Interviewer: What surface does this nanobody cover? Its target is a leucine rich repeat variant from Bifidobacterium.

Target: MAEGRAPPPEPPLVPTALMATDPETDPSILWTIAREEPRLRRWLVANPAASPALLETVSQLGGPGVRRALEVLLDEGDGNQSSLSSSTAKA

Starting nanobody, numbered sequentially: QVQLVESGGGLVQAGGSLRLSCTASGRTISSFIMAWFRQAPGKERDRVSAILWSGDITWYHDSVKGRFTISRDNAKNTVYLQMNSLKPEDTAVYYCAASEGVRVRYEEDYDYWGQGTQVTVSS

A model of the two together, with the target as the first chain:
Amino acid sequence: MAEGRAPPPEPPLVPTALMATDPETDPSILWTIAREEPRLRRWLVANPAASPALLETVSQLGGPGVRRALEVLLDEGDGNQSSLSSSTAKA
Amino acid sequence: QVQLVESGGGLVQAGGSLRLSCTASGRTISSFIMAWFRQAPGKERDRVSAILWSGDITWYHDSVKGRFTISRDNAKNTVYLQMNSLKPEDTAVYYCAASEGVRVRYEEDYDYWGQGTQVTVSS
């Protein structure tokens, strides 16, 4: 009878650079990283699924390496940008 | 719905200066990456300069670095291109462009375009 015990809570989420760069990462996790993890913000700039609103917020908040990452993003002409990964069109 | 209107073009002698303006209507530009392109006769349209949302981060084509300065005033919904030390090679139609995205390498990445303003630099 005693189903009165809930399972223990899951461990707290510990964001990683891999999560920040993964296009499959839930957008709510990306936003948590942007707001709470200054050292991981630069990795959001490399995430192909990052929305313009997310990256605008990252640019305003700043953090280690963020300015350089954004300069690379804008420069893309020397880039590593996929050419017309046409399927991924801007959001 | 966004409309972009350029102004400030004209005829100028080499070594001179011009300031282009691009004013948007319909929506604020604060959420757009903004750029200037130019197209000389018989050439492809090339990106000259770009500027991120807040204006802190800019990009310039090597051919214009040190001579051109892009800026934005989001409160006035306007982007500027200050062009100094102009050369005949700068003669082109200059276009203002805006992107809602973050990948802005190609002209196809820009969603809104002005009609262009002619800049002619005589020797």
């Amino acid at each position: 009878m005693a189903e009165g015990r809930a399972p223990p809570p899951e461990p707290p989420l510990v964001p990683t650079a891999l999560m920040a760069t993964d296009p499959e990462t839930d957008p709510s996790i990306l936003w948590t990283i942007a707001r709470e993890e200054p050292r991981l913000r630069r990795w959001l700039v490399a995430n192909p699924a990052a929305s313009p609103a997310l990256l605008e917020t990252v640019s305003q908040l700043g953090g280690p390496g963020v300015r350089r990452a954004l300069e690379v993003l804008l420069d893309e002409g020397d880039g590593n940008q996929s050419s017309l990964s046409s399927s991924t069109a801007k959001a | 719905q966004v409309q972009l209107v350029e102004s400030g073009g004209g005829l100028v002698q080499a070594g001179g200066s011009l300031r282009l303006s691009c004013t948007a209507s319909g929506r604020t530009i604060s959420s757009f990456i903004m750029a200037w392109f130019r197209q000389a006769p018989g050439k492809e349209r090339d990106r000259v300069s770009a500027i991120l949302w807040s204006g802190d981060i800019t990009w310039y084509h090597d051919s214009v670095k040190g001579r051109f300065t892009i800026s934005r005033d989001n409160a006035k919904n306007t982007v500027y291109l200050q062009m100094n030390s102009l050369k005949p090679e700068d003669t082109a139609v200059y276009y203002c462009a805006a992107s809602e995205g973050v990948r802005v390498r190609y002209e196809e990445d820009y969603d809104y375009w002005g009609q262009g303003t002619q800049v002619t630099v005589s020797s």

Designer: A mostly helical patch, where the target's L55, L70 and L74 lie among charged residues such as E56, R67 and D75. CDR2 makes most of the contacts, with CDR3 and framework R47 alongside. All structures and binding changes here are predicted, not measured. Each trial starts from the best design so far, the template.

Interviewer: Does S to H at position 54, in CDR2, push affinity up or down?

Designer: Up, by prediction. Serine has no steady contact, while histidine hydrogen-bonds to the target's E56 and rests against Q60. The added reach probably helps. H54 joins the template.

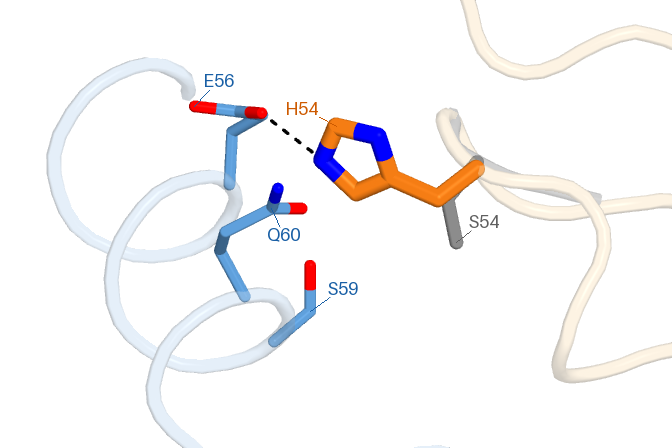
S to H at position 54 near the target's E56, S59 and Q60, with the old side chain gray, the new orange and the target blue. Each close-up shows one of several predicted models, with close polar atoms joined by dashes; the text follows the consensus of the predictions, so the two can differ.

Interviewer: Is the variant with S to T at position 31, in CDR1, worse than the template?

Designer: No, it is predicted to be equivalent. Neither side chain holds a contact with the target. The template keeps serine.

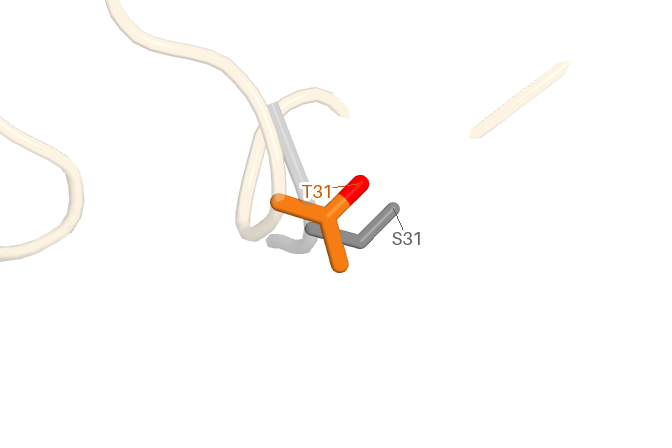
S to T at position 31, with no target residue close enough to draw.

Interviewer: Is this a worse binder after I to A at position 57, in CDR2?

Designer: Yes, it is modelled as worse. Isoleucine lies against the target's R67, L70 and E71; alanine keeps only L70. The binder shifts and gains contacts with the target's S59, which apparently don't compensate here.

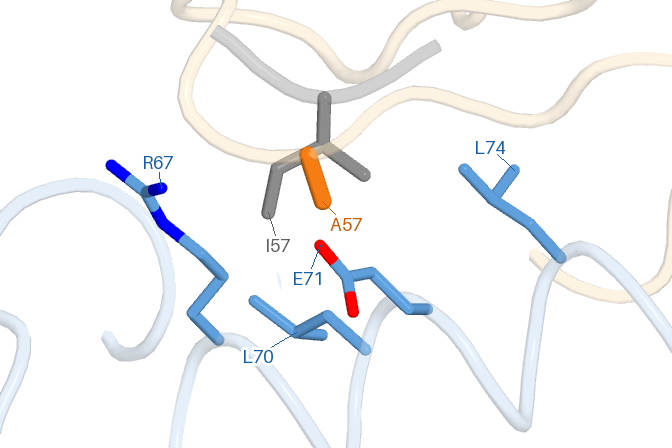
I to A at position 57, near the target's R67, L70 and E71.

Interviewer: What is expected from I to V at position 33, L to M at 52 and E to D at 100 together?

Designer: Probably much diminished binding. In CDR2, methionine adds the target's L73 to leucine's L70 and L74, but the binder shifts and its H54 loses packing with E56. Positions 33 and 100, in CDR1 and CDR3, remain marginal contacts. No single replacement can be blamed.

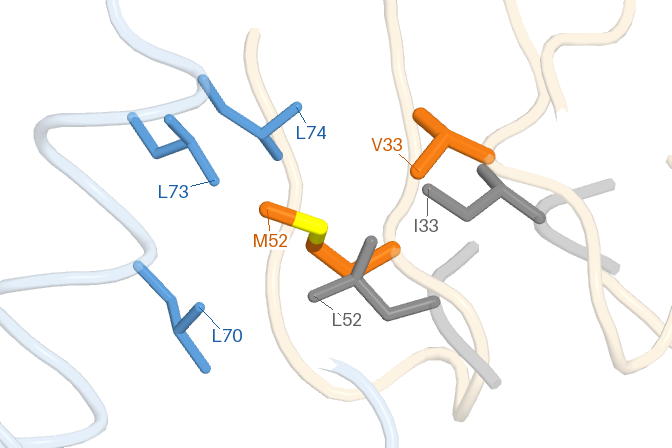
L to M at position 52 and I to V at 33, near the target's L70, L73 and L74.

Interviewer: Does L to V at position 52 alone give better affinity?

Designer: No, about equal predicted affinity. The shorter valine keeps the target's L74 but loses L70. As the binder shifts, its I33 and V104 reach L74, while its W53 leaves S59. Gains and losses seem to cancel, and leucine stays.

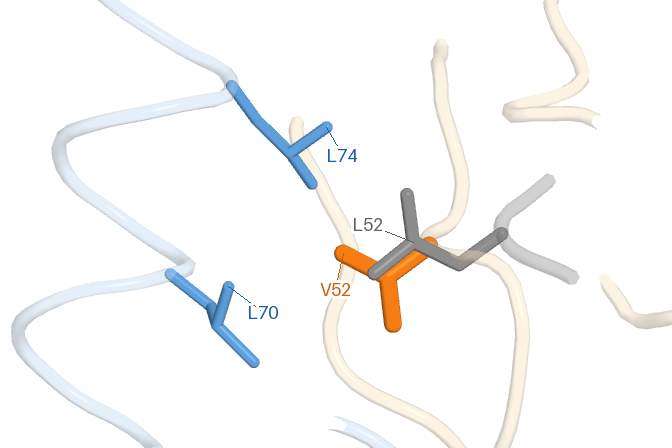
L to V at position 52, near the target's L70 and L74.

Interviewer: Which way does I to F at position 57 move affinity?

Designer: Far down, in the prediction. Phenylalanine keeps the target's R67 and L70 but loses E71. The rigid ring may fit poorly against this helix.

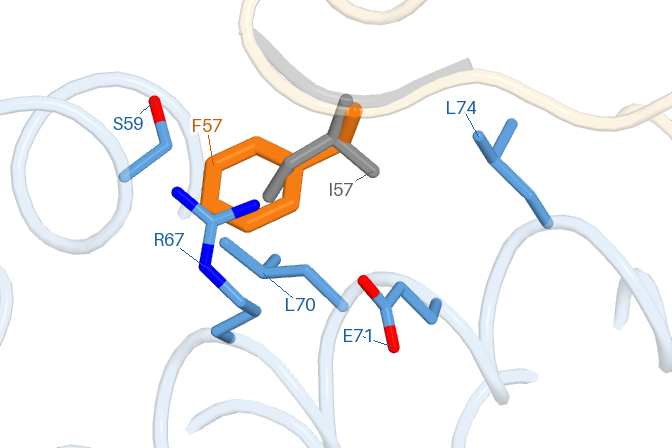
I to F at position 57, near the target's R67, L70 and E71.

Interviewer: Is the variant with W to F at position 53, in CDR2, worse?

Designer: Yes, predicted to be far worse. Tryptophan spans the target's L55, E56 and S59, whereas phenylalanine reaches only E56. The smaller ring probably leaves hydrophobic L55 less covered.

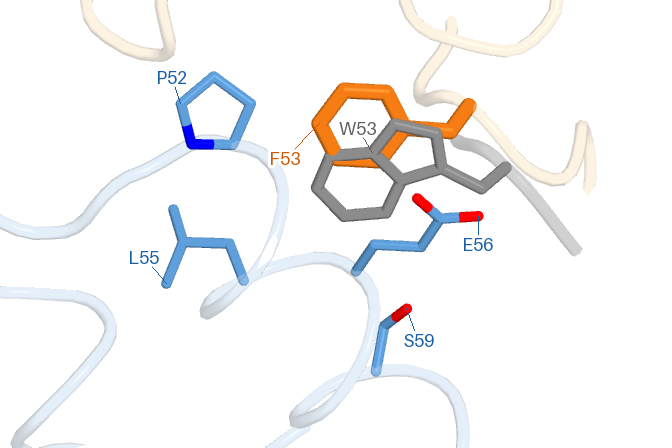
W to F at position 53, near the target's L55, E56 and S59.

Interviewer: Does it bind worse after I to L at position 33, W to R at 59 and E to D at 100?

Designer: Yes, much worse, as modelled. In CDR2, W59 lies against the target's L74 and hydrogen-bonds to D75. Arginine still reaches L74, adds E71 and forms a salt bridge with D75. The binder's L33 has no steady contact, and its D100 only grazes P52. Losing the broad ring may be costly, but this trial doesn't isolate it.

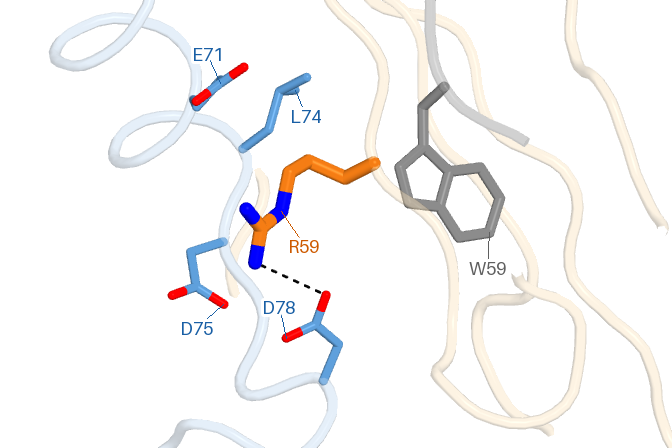
W to R at position 59, near the target's E71, L74 and D75.

Interviewer: What should we expect from L to W at position 52?

Designer: Probably far weaker binding. Tryptophan keeps the target's L70 and reaches S59 and L73, but gives up L74. The binder's W53 and H54 also lose contacts, suggesting that the bulk disturbs its neighbours.

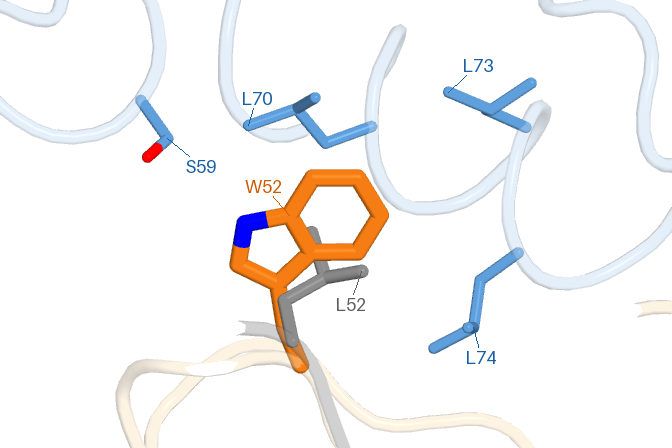
L to W at position 52, near the target's S59, L70, L73 and L74.

Interviewer: Does D to Y at position 56, in CDR2, improve affinity?

Designer: No, predicted affinity is far poorer. The backbone hydrogen bond to the target's R67 survives, and tyrosine adds one to the backbone of S59. Those contacts don't explain the drop.

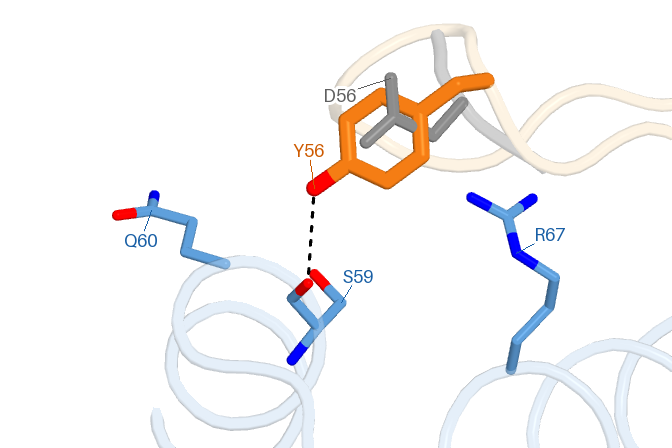
D to Y at position 56, near the target's S59, Q60 and R67.

Interviewer: Does R to K at position 105, in CDR3, send affinity up or down?

Designer: Neither direction, the prediction suggests. Arginine rests against the target's E76 and G77, which lysine only brushes. Keeping a positive charge by this acidic stretch may suffice. Arginine stays.

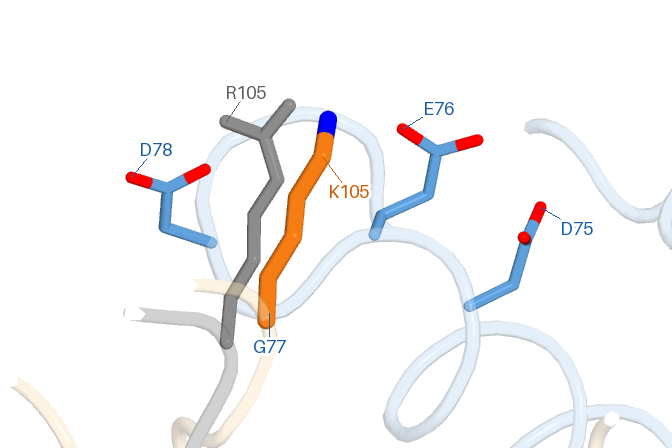
R to K at position 105, near the target's D75, E76 and G77.

Interviewer: Is the variant with S to D at position 30, L to V at 52 and I to A at 57 worse?

Designer: No, it is predicted to be better, and becomes the template. The binder shifts: V52 holds the target's L70 and L74, and A57 keeps R67 and L70 but loses E71. The binder's I33 settles against L74, and its H54 gains a backbone hydrogen bond to S59. In CDR1, position 30 goes from no steady contact to a like charge near the target's E56, normally unfavourable. Alone, V52 is neutral and A57 harmful, so perhaps the smaller pair lets the loop reseat, though a role for D30 can't be excluded.

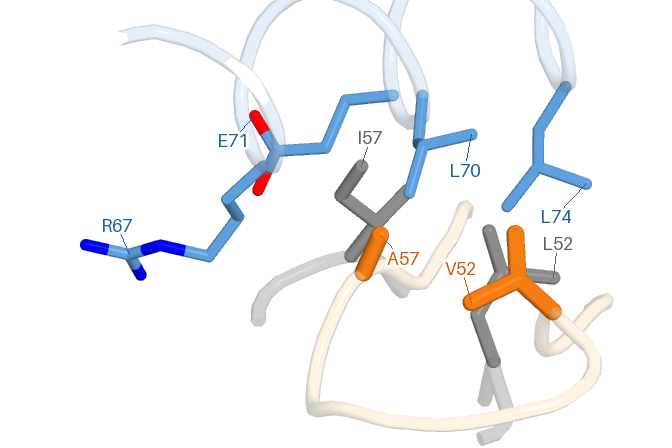
I to A at position 57 and L to V at 52, near the target's R67, L70 and L74.

Interviewer: Is it a worse binder after I to D at position 33?

Designer: Yes, far worse by prediction, with no reliable placement on the target. Isoleucine now sits against the target's L74, and burying a charge beside that leucine is probably costly.

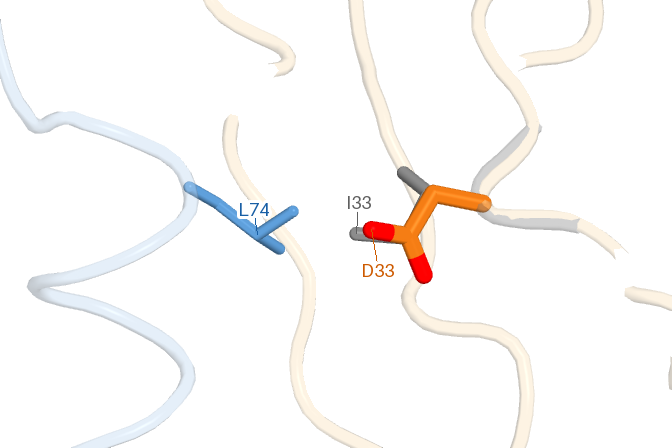
I to D at position 33 near the target's L74, with the variant laid onto the earlier design's pose.

Interviewer: What is the expected outcome of R to A at position 103, in CDR3?

Designer: Probably unchanged binding. Arginine's hydrogen bond to the target's N80 disappears, and alanine just skims G77. That bond to a loop seems to add little. The template is unchanged.

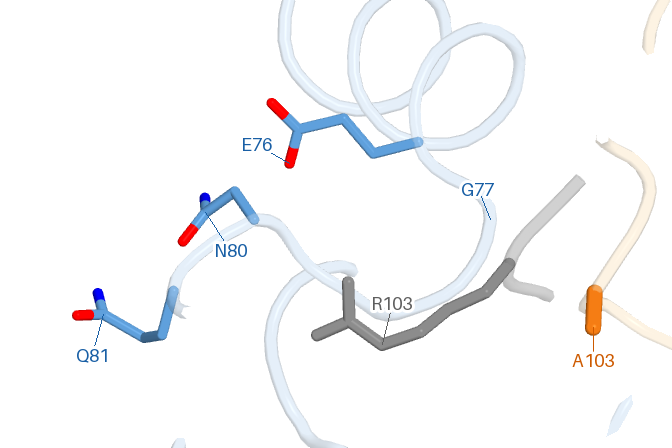
R to A at position 103, near the target's G77 and N80.

Interviewer: Does V to I at position 102, in CDR3, give better affinity?

Designer: No, computed affinity is about equal. The binder shifts, but both hydrophobic side chains cover the target's P52 and L55. Valine stays.

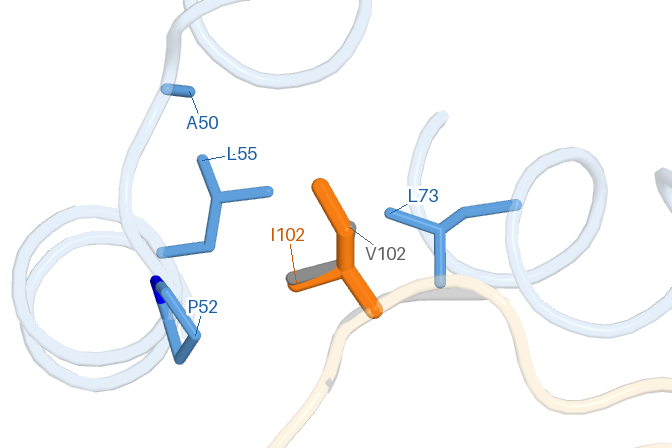
V to I at position 102 near the target's P52 and L55, with the old binder laid onto the new pose.

Interviewer: Up or down for Y to H at position 106, in CDR3?

Designer: Neither, as modelled. Tyrosine grazes the target's D78 and histidine its G77, so little seems at stake. Tyrosine stays.

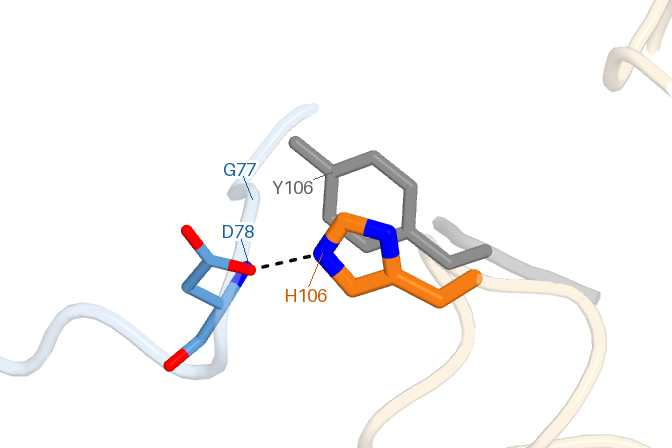
Y to H at position 106, near the target's G77 and D78.

Interviewer: Is the variant with D to G at position 56 worse than the template?

Designer: No, it is predicted to be better, and G56 is carried forward. Aspartate's salt bridge with the target's R67 goes, leaving only a faint contact. The binder's D30 no longer sits close to the target's E56, though its H54 loses packing there too. Glycine may let the turn relax and ease that repulsion.

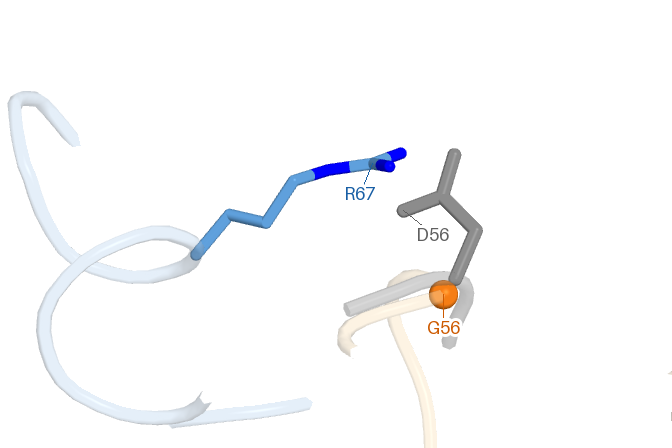
D to G at position 56, near the target's R67.

Interviewer: Does it bind worse after T to F at position 58, in CDR2?

Designer: Yes, far worse in the prediction. Either side chain only skirts the target's E71 and L74. The binder's W53 regains S59, but its H54 loses the backbone hydrogen bond there. The ring may disturb the loop, though the contacts hardly explain so large a drop.

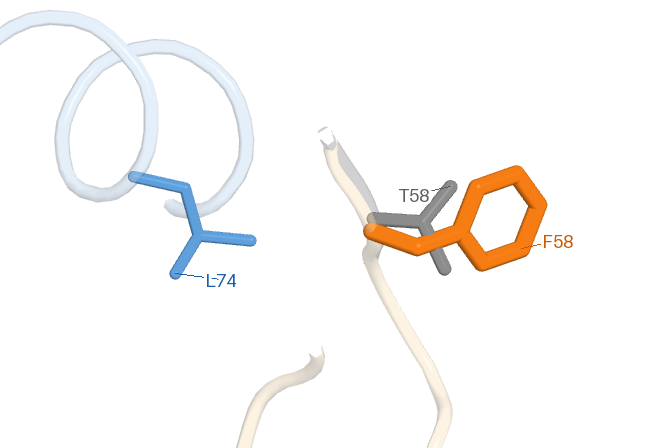
T to F at position 58, near the target's L74.

Interviewer: Which design is best overall?

Designer: The one carrying D30, V52, H54, G56 and A57. It is predicted to bind far better than the start, with a confidently modelled interface.

Its sequence: QVQLVESGGGLVQAGGSLRLSCTASGRTIDSFIMAWFRQAPGKERDRVSAIVWHGGATWYHDSVKGRFTISRDNAKNTVYLQMNSLKPEDTAVYYCAASEGVRVRYEEDYDYWGQGTQVTVSS

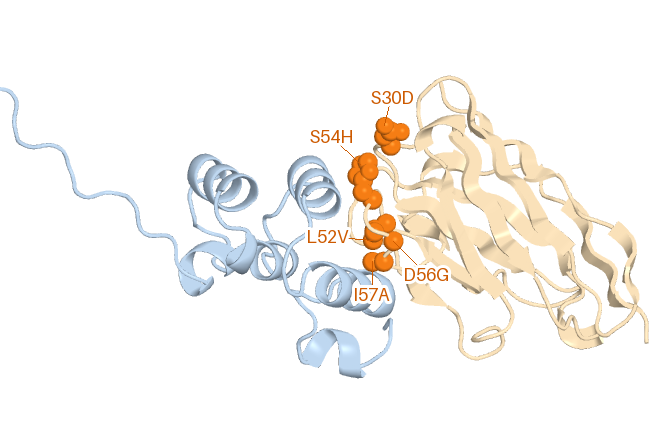
The final complex, target pale blue and binder pale orange, with side chains that differ from the start as orange spheres.

Interviewer: So what does this target want from a binder?

Designer: The predictions favor hydrophobic cover for its leucines: the binder's I33, V52 and W59 around L74, V52 and A57 on L70, and W53 with valine or isoleucine at 102 over L55. Polar contacts flank these, from the binder's H54 to S59, W59 to D75 and R47 to the backbone of L74.

On the binder, they favor a full tryptophan at 53 and glycine at 56, with alanine at 57 only alongside V52 and D30. Positions 31, 103, 105 and 106 tolerate the replacements tried. They disfavor aspartate at 33 and the aromatic rings tried at 52, 56, 57 and 58.